The starting design was an antibody Fv set against a DUF7508 domain-containing protein from a Chloroflexota bacterium. Every structure and outcome described here was predicted by computer, and none was measured.

Target sequence: MPIRKPWIQPSEDSIRAIPAVVGVYEIADAEGNLLYIGQAGGREPFGLRTRIALHFGGADPNSVLRERAAQFRWEANQQYTTKRLEMLMQFQRDEGLEWPPAHTAGDWRDTPQLGRLRRSESTRRSSG

Starting design: VH: EVQLVQSGAEVKKPGESLKISCKGSGYSLYLNWAGWVRQMPGKGLEWMGLIELDDSITEYSPSFQGQVTISADKSITTAYLQWSSLKASDTAMYYCARPMLRGLEDSGSWGQGTLVTVSS VL: DIVMTQTPLSSPVTLGQPASISCRSSQSLLDDEGFTLLSWLQQRPGQPPRLLIYEASNRKSGVPDRFSGSGAGTDFTLKISRVEAEDVGVYYCMQNYSSNYTFGGGTKVEIK

The two are predicted to dock like this:
Amino acid sequence: MPIRKPWIQPSEDSIRAIPAVVGVYEIADAEGNLLYIGQAGGREPFGLRTRIALHFGGADPNSVLRERAAQFRWEANQQYTTKRLEMLMQFQRDEGLEWPPAHTAGDWRDTPQLGRLRRSESTRRSSG
Amino acid sequence: EVQLVQSGAEVKKPGESLKISCKGSGYSLYLNWAGWVRQMPGKGLEWMGLIELDDSITEYSPSFQGQVTISADKSITTAYLQWSSLKASDTAMYYCARPMLRGLEDSGSWGQGTLVTVSS
Amino acid sequence: DIVMTQTPLSSPVTLGQPASISCRSSQSLLDDEGFTLLSWLQQRPGQPPRLLIYEASNRKSGVPDRFSGSGAGTDFTLKISRVEAEDVGVYYCMQNYSSNYTFGGGTKVEIK
Repeated sequence: MPIRKPWIQPSEDSIRAIPAVVGVYEIADAEGNLLYIGQAGGREPFGLRTRIALHFGGADPNSVLRERAAQFRWEANQQYTTKRLEMLMQFQRDEGLEWPPAHTAGDWRDTPQLGRLRRSESTRRSSG
Repeated sequence: EVQLVQSGAEVKKPGESLKISCKGSGYSLYLNWAGWVRQMPGKGLEWMGLIELDDSITEYSPSFQGQVTISADKSITTAYLQWSSLKASDTAMYYCARPMLRGLEDSGSWGQGTLVTVSS
Repeated sequence: DIVMTQTPLSSPVTLGQPASISCRSSQSLLDDEGFTLLSWLQQRPGQPPRLLIYEASNRKSGVPDRFSGSGAGTDFTLKISRVEAEDVGVYYCMQNYSSNYTFGGGTKVEIK
């Protein structure tokens, strides 16, 4: 299920308003096109705030996010890993089995297994 | 790029107070934080804790909770490590460092160190 | 606390020969996103530590390719394929799996 909240513009005030909790988030460009679906777990110092702030700090190693990230939204969620996978599966259903652009940017690969929808399309099976 | 510049070496007597500093520059936008590490003479590295400078939110290592004070002045991008009453066992090299974060390009940078010597 | 156990304590090597340093953690360092939160630091004599390897196997920018990290779960290895004079120093493994970072005891690499 996508996050059903308005997009937020990054600023000192909006970044500080992000709670220090676990959950999921979305990053979009200025036109609202989804770039990345991410999560922050309990080992992240200051949770969602730190992870989201990293994407807008100017030094994100992901070139798509560094160059295009313009908006964000988040959802506090203790089951963030499951929720993130559901969001990615929904994106792929909606976008013809594509990943959001930042998941495949250059050497950055954040393309987790999405259950039965993606298993037969993996580049290599682990049977041998 | 990211630079962490620490205050100079200190020679103190037991019972004296001390505040040493770590001035950062070149930080990623919105990511103002620093950690402190102790290295006792001839020993390894010990994590002391970290601070987010903008809100002065700290997370202390359990071994150092109540033993030191970590604070900051965000207007000059400076973190501090402070003792109210030094002991000879506080003699060590103290480093500031950027915490290790997945995806943070400037993480893992270290200051030059501040040698604190406490003796009578 | 996550205990990091490092071996050997000292590794005298001949110039141009390989060195191998082991690190064991008291629990898995694999996070729920598939990243292994283990780093290797180098501390040359009289200098602060510097990051060599992050996430078990990724070289920090500017680190020579003779340094390589491997391992998963609880067992990790730093290898120097051909030791050079500038590689003398103490090497530490470190976990950032917990916000309470812990370090191995260090391995001194020296030229014999």

Residues are numbered sequentially along each chain, not by an antibody scheme. Heavy-chain W33, L50, E52, I57 and E59 gathered around the target's loop residue F46. Heavy-chain Y30 lay against target S11, E12, I15 and F56, and heavy-chain L31 against the helical target residues A53 and L54. Heavy-chain D54 and D55 paired with target arginines, while the light chain reached target Q39 and R43.

The first trial combined heavy-chain R102Y with light-chain E33D, and the predicted effect was negative. R102 had made a backbone hydrogen bond to target R51 despite their like charges, and E33 had hydrogen-bonded to target Q39. A shorter aspartate might not reach as far, but the variant could not be placed reliably, and neither change could be blamed alone.

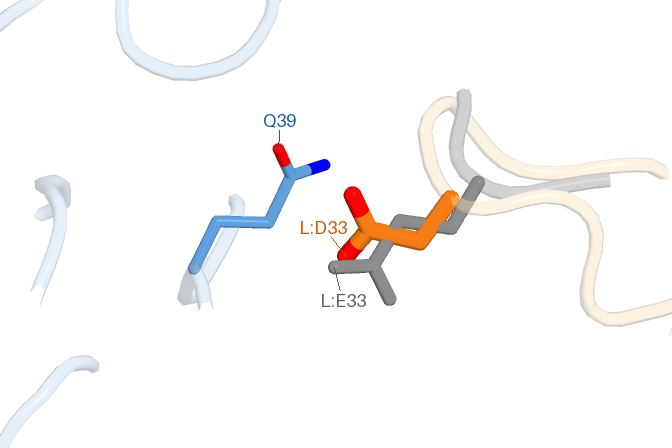
Light-chain E33D is laid onto the earlier design's pose near target Q39, with the old side chain gray, the new one orange and the target blue. Here and below, any dashes link polar atoms that lie close in one sampled model; the discussion ignores those that don't recur across predictions.

Heavy-chain S28F/D54L also had a negative predicted effect. S28 had only grazed target G57 and A59, whereas D54 had formed a salt bridge with target R16, which leucine cannot do. That loss may have mattered, though the paired changes yielded no trustworthy pose to check. The starting design stayed.

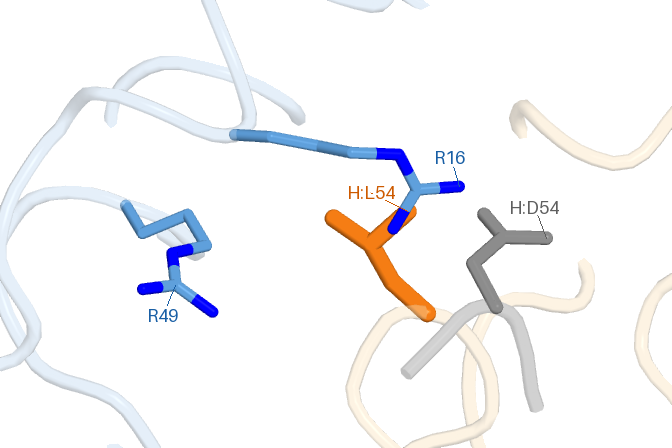
Heavy-chain D54L is overlaid on the earlier design's pose beside target R16 and R49.

With light-chain S98D, the predicted effect was positive. The serine had no stable contact, and the aspartate just brushed target R43, whose positive charge may suit an acid nearby. Elsewhere, heavy-chain E52 gained a salt bridge with target R49 and heavy-chain E59 a hydrogen bond to the backbone of target F46, while heavy-chain L29 let go of target G57. This became the best design so far.

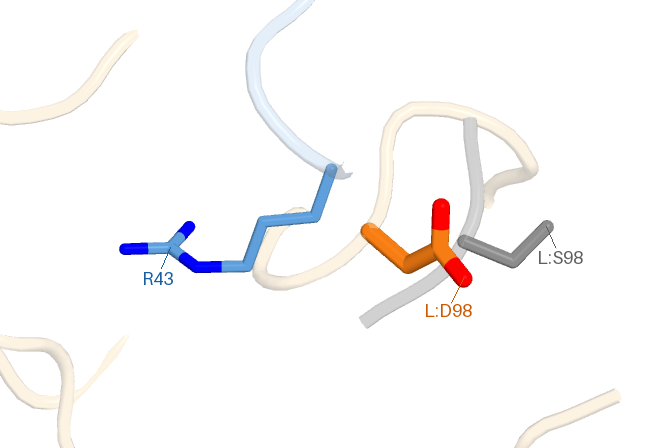
Light-chain S98D is shown with target R43.

Next came heavy-chain E52F, with a positive predicted effect. The glutamate in this CDR-H2 position had touched target F46 and paired with R49. Phenylalanine gave up that salt bridge and rested against target F46, R49 and T50, suggesting that an aromatic ring served this patch better than a charge. The change was kept, although heavy-chain D54 also lost its salt bridge with target R16.

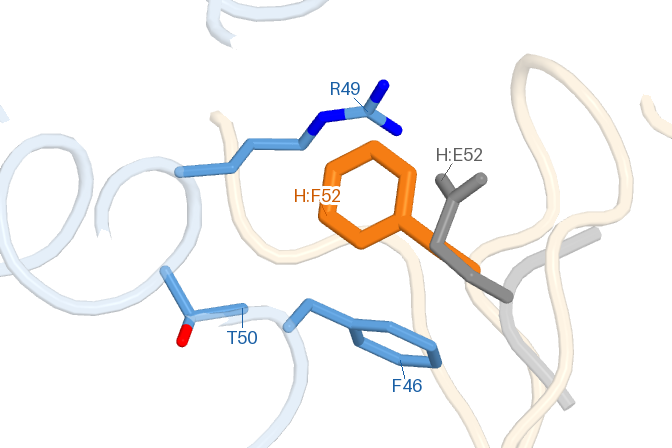
Heavy-chain E52F appears among target F46, R49 and T50.

The predicted effect of heavy-chain R102Q was negative. Arginine had leaned on target R51, positive beside positive, and glutamine replaced that arrangement with hydrogen bonds to the same residue. Meanwhile, light-chain E33 lost a hydrogen bond to target Y36, and light-chain F35 came away from target W108. Such losses may have outweighed the tidier local chemistry, and the change was dropped.

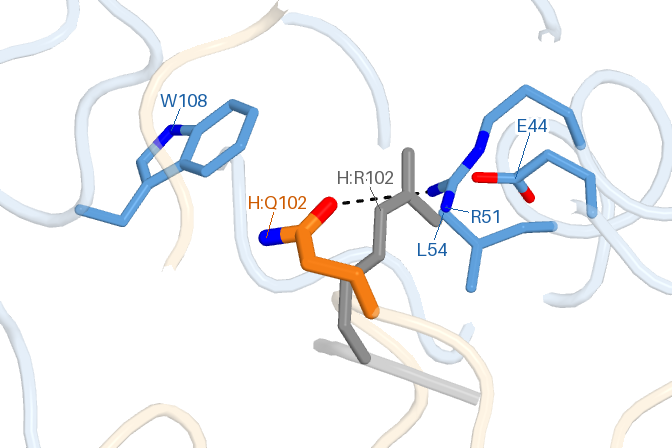
Heavy-chain R102Q is drawn with target E44, R51, L54 and W108.

Light-chain D32S was neutral in its predicted effect and was not kept. Aspartate and serine each hydrogen-bonded to Q39 on a target strand, so a small polar group seemed sufficient, with or without a charge.

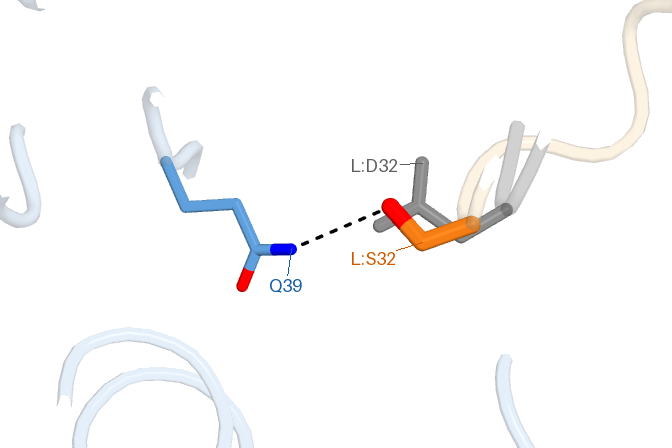
Light-chain D32S is shown beside target Q39.

For heavy-chain W33L/I57L, the predicted effect was positive. Tryptophan had spanned target P45, F46 and T50, while the smaller leucine touched only F46. Position 57 met target F46 before and after, and heavy-chain L31 regained contact with target L54. Less bulk around the target's ring may have let the loops settle better, but the two changes were not separated. Both were carried forward.

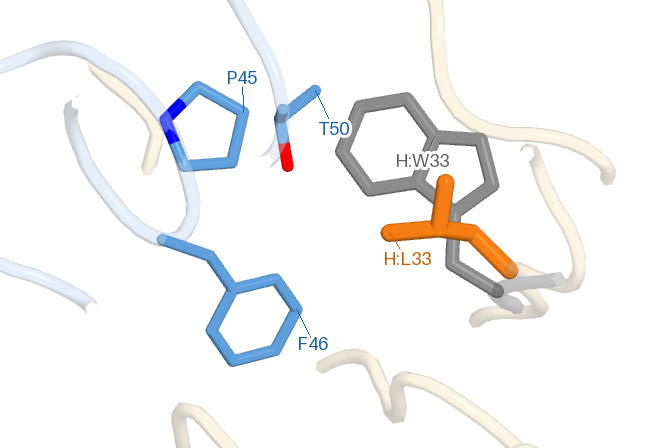
Heavy-chain W33L appears with target P45, F46 and T50.

Heavy-chain E105P made no appreciable predicted difference. The glutamate in CDR-H3 had no lasting partner, and proline only skimmed target A59, consistent with a position on the fringe of the interface. The best design so far kept its glutamate.

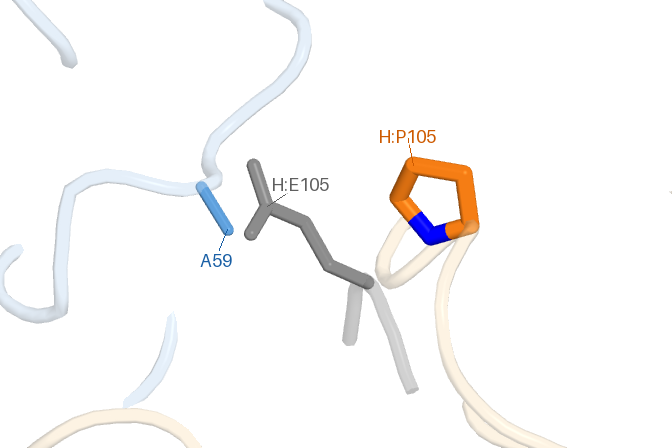
Heavy-chain E105P is drawn near target A59.

At heavy-chain E59F, the predicted effect was strongly negative. Glutamate had lain against target P45 and F46 and hydrogen-bonded to the F46 backbone. Phenylalanine retained only the packing with F46, and light-chain Y97 lost its backbone hydrogen bond to target R43. Unlike heavy-chain position 52, this site apparently needed a polar group to engage the target's main chain, so E59 stayed.

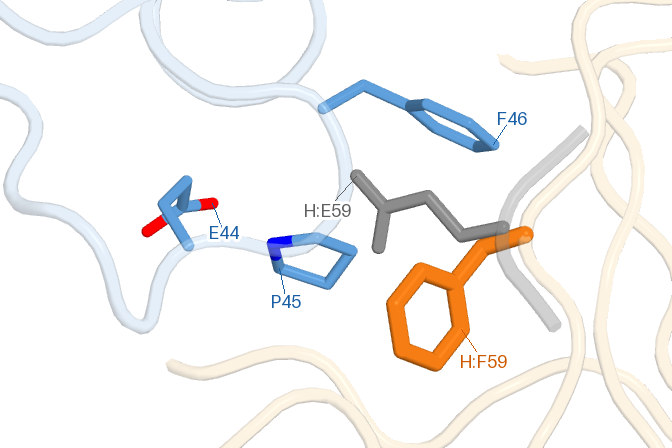
Heavy-chain E59F is shown alongside target E44, P45 and F46.

The trial of heavy-chain R102N gave a neutral predicted effect. Arginine had been close to target R51 and against W108, while asparagine made only glancing contact with target L54 and P61. As with glutamine, removing the like-charge pairing brought no gain, so that repulsion was probably not a major handicap. Arginine remained.

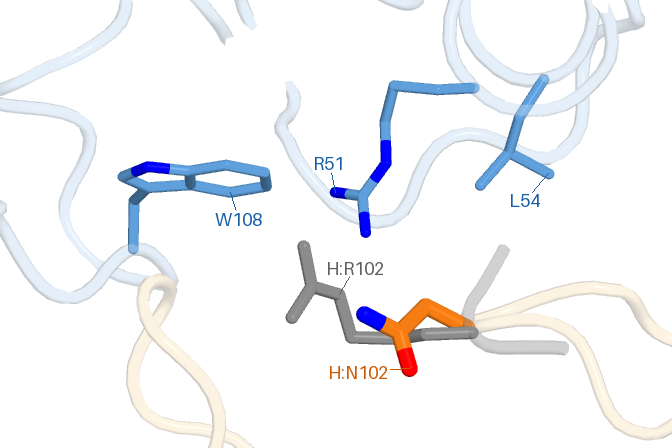
Heavy-chain R102N appears with target R51, L54 and W108.

Heavy-chain L31N had a large negative predicted effect and was discarded. Leucine had covered target A53 and L54, a nonpolar stretch of helix where the polar asparagine found no steady hold. The pose shifted, and neighbouring heavy-chain Y30 lost target S11 and E12. The leucine seemed to help seat CDR-H1 as a whole.

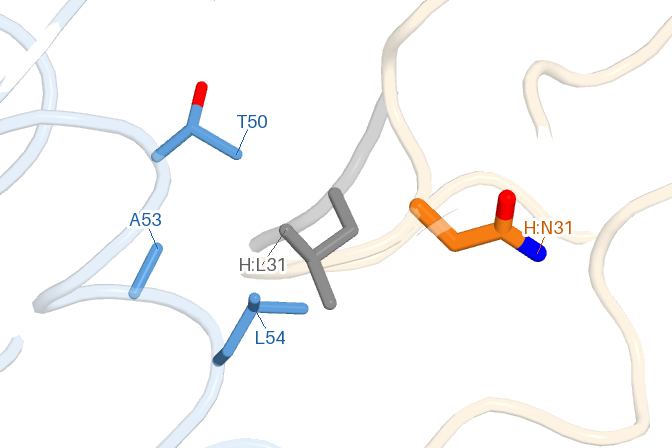
Heavy-chain L31N is drawn with target T50, A53 and L54.

When heavy-chain P99R was tried, the predicted effect was sharply negative. Neither residue made a persistent contact with the target, so the contacts do not explain the result. Proline restricts the backbone and may have shaped the base of CDR-H3 in a way that a long, charged arginine could not. It stayed in place.

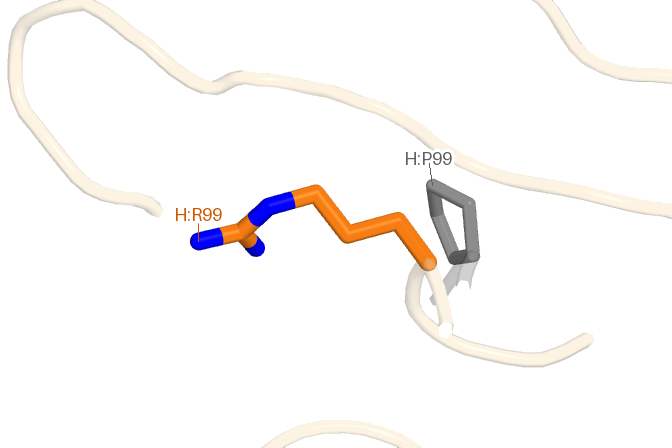
Heavy-chain P99R is shown with no target residue close enough to draw.

The predicted effect of light-chain F35Y was neutral. Phenylalanine had rested on target W108, whereas tyrosine met target P61 and R109, and heavy-chain L29 lost touch with target G57. This looked like an even trade of contacts, and it was not adopted.

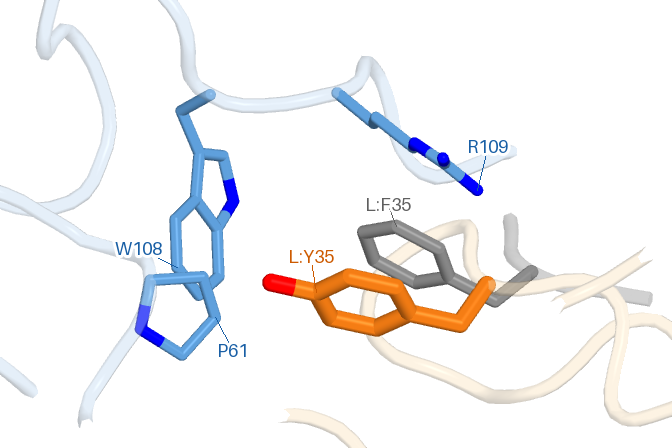
Light-chain F35Y appears among target P61, W108 and R109.

Pairing heavy-chain Y30S with light-chain S99L produced a strongly negative predicted effect. The tyrosine had stretched across target P10, S11, E12, I15 and F56, but the small serine scarcely reached target G57. Light-chain S99 had shared a backbone hydrogen bond with target R43 and touched P45; leucine touched both without that bond. The pose shifted too. Losing the broad aromatic surface is a plausible cause, though either change could have contributed, and neither was kept.

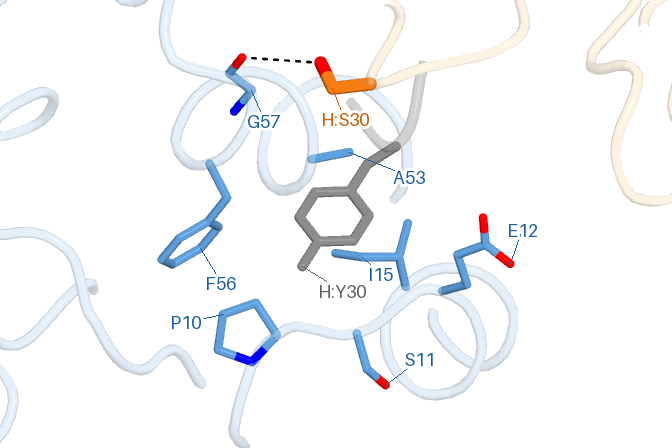
Heavy-chain Y30S is drawn with target residues including P10, S11, E12, I15, F56 and G57.

Heavy-chain L104F left the prediction about where it was. Both side chains lay against target L54, and the ring also reached A59, while heavy-chain R102 gained a salt bridge with target E44. The site appeared to accept either hydrophobic residue without rewarding the extra contacts, so leucine was retained.

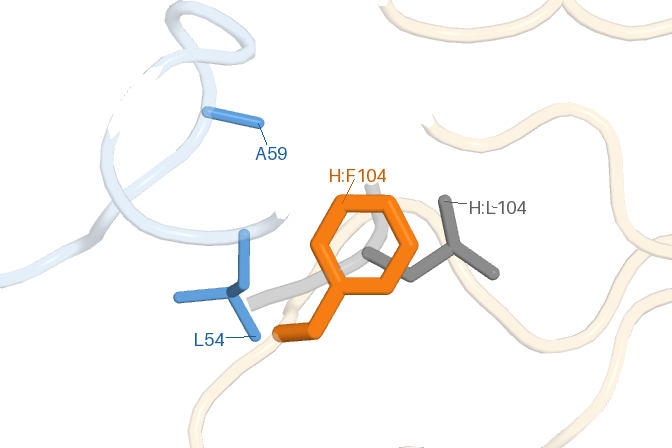
Heavy-chain L104F is shown beside target L54 and A59.

For heavy-chain L29H, the predicted effect was positive. Leucine had sat against target G57, and histidine only brushed it, so the contacts offer no clear explanation. A more polar residue may have suited this edge of CDR-H1. The variant became the best design so far.

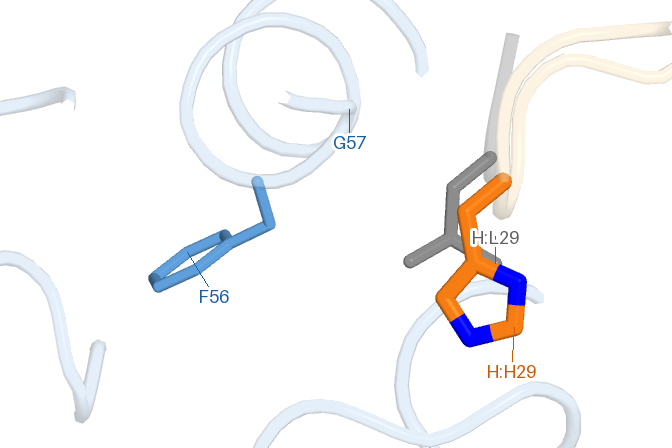
Heavy-chain L29H appears near target F56 and G57.

Light-chain E33V had a neutral predicted effect. Glutamate had hydrogen-bonded to target Y36 while sitting near the similarly charged D110. Valine instead nestled against target W108 and D110 and formed a backbone hydrogen bond with R109. The new contacts and the relief of repulsion may have balanced the lost bond, and the change was not carried forward.

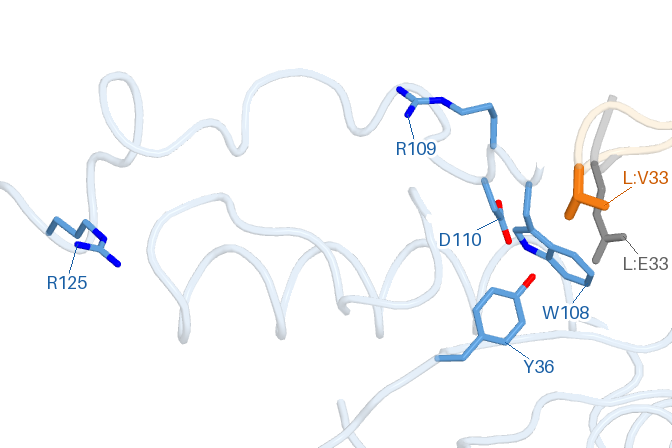
Light-chain E33V is drawn with target Y36, W108, R109, D110 and R125.

The best design overall carried heavy-chain L29H/W33L/E52F/I57L and light-chain S98D. It ranked far above the start, and its interface was predicted with confidence.

Final design: VH: EVQLVQSGAEVKKPGESLKISCKGSGYSHYLNLAGWVRQMPGKGLEWMGLIFLDDSLTEYSPSFQGQVTISADKSITTAYLQWSSLKASDTAMYYCARPMLRGLEDSGSWGQGTLVTVSS VL: DIVMTQTPLSSPVTLGQPASISCRSSQSLLDDEGFTLLSWLQQRPGQPPRLLIYEASNRKSGVPDRFSGSGAGTDFTLKISRVEAEDVGVYYCMQNYDSNYTFGGGTKVEIK

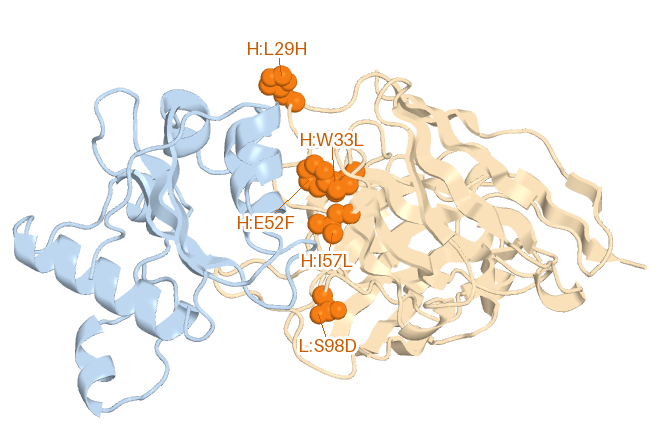
The whole final complex is shown with the target pale blue, the binder pale orange and the side chains that differ from the start as orange spheres.

Against this target, the predictions favored a hydrophobic surround for the target's P45 and F46. Heavy-chain leucines at 33, 50 and 57 and a phenylalanine at 52 supplied it, with a glutamate at 59 to bond to the target's backbone. A second patch called for a broad aromatic side chain at heavy-chain 30, against target I15, F56 and their neighbours, and a nonpolar one at heavy-chain 31, against target A53 and L54. Beside them, heavy-chain 29 did better as histidine than as leucine.

Around those patches, the favored design placed acids near target arginines, with heavy-chain D55 at R49 and light-chain D98 near R43, and it held target R43 through backbone hydrogen bonds from light-chain Y97 and S99. Light-chain 32, 33 and 35 and heavy-chain 104 and 105 each tolerated a substitution without gain. The predictions argued against a ring at heavy-chain 59, a polar residue at heavy-chain 31, glutamine at heavy-chain 102 and arginine in place of heavy-chain P99. Less certainly, since these came in paired changes, they also discouraged shrinking heavy-chain Y30 or removing the charge of heavy-chain D54.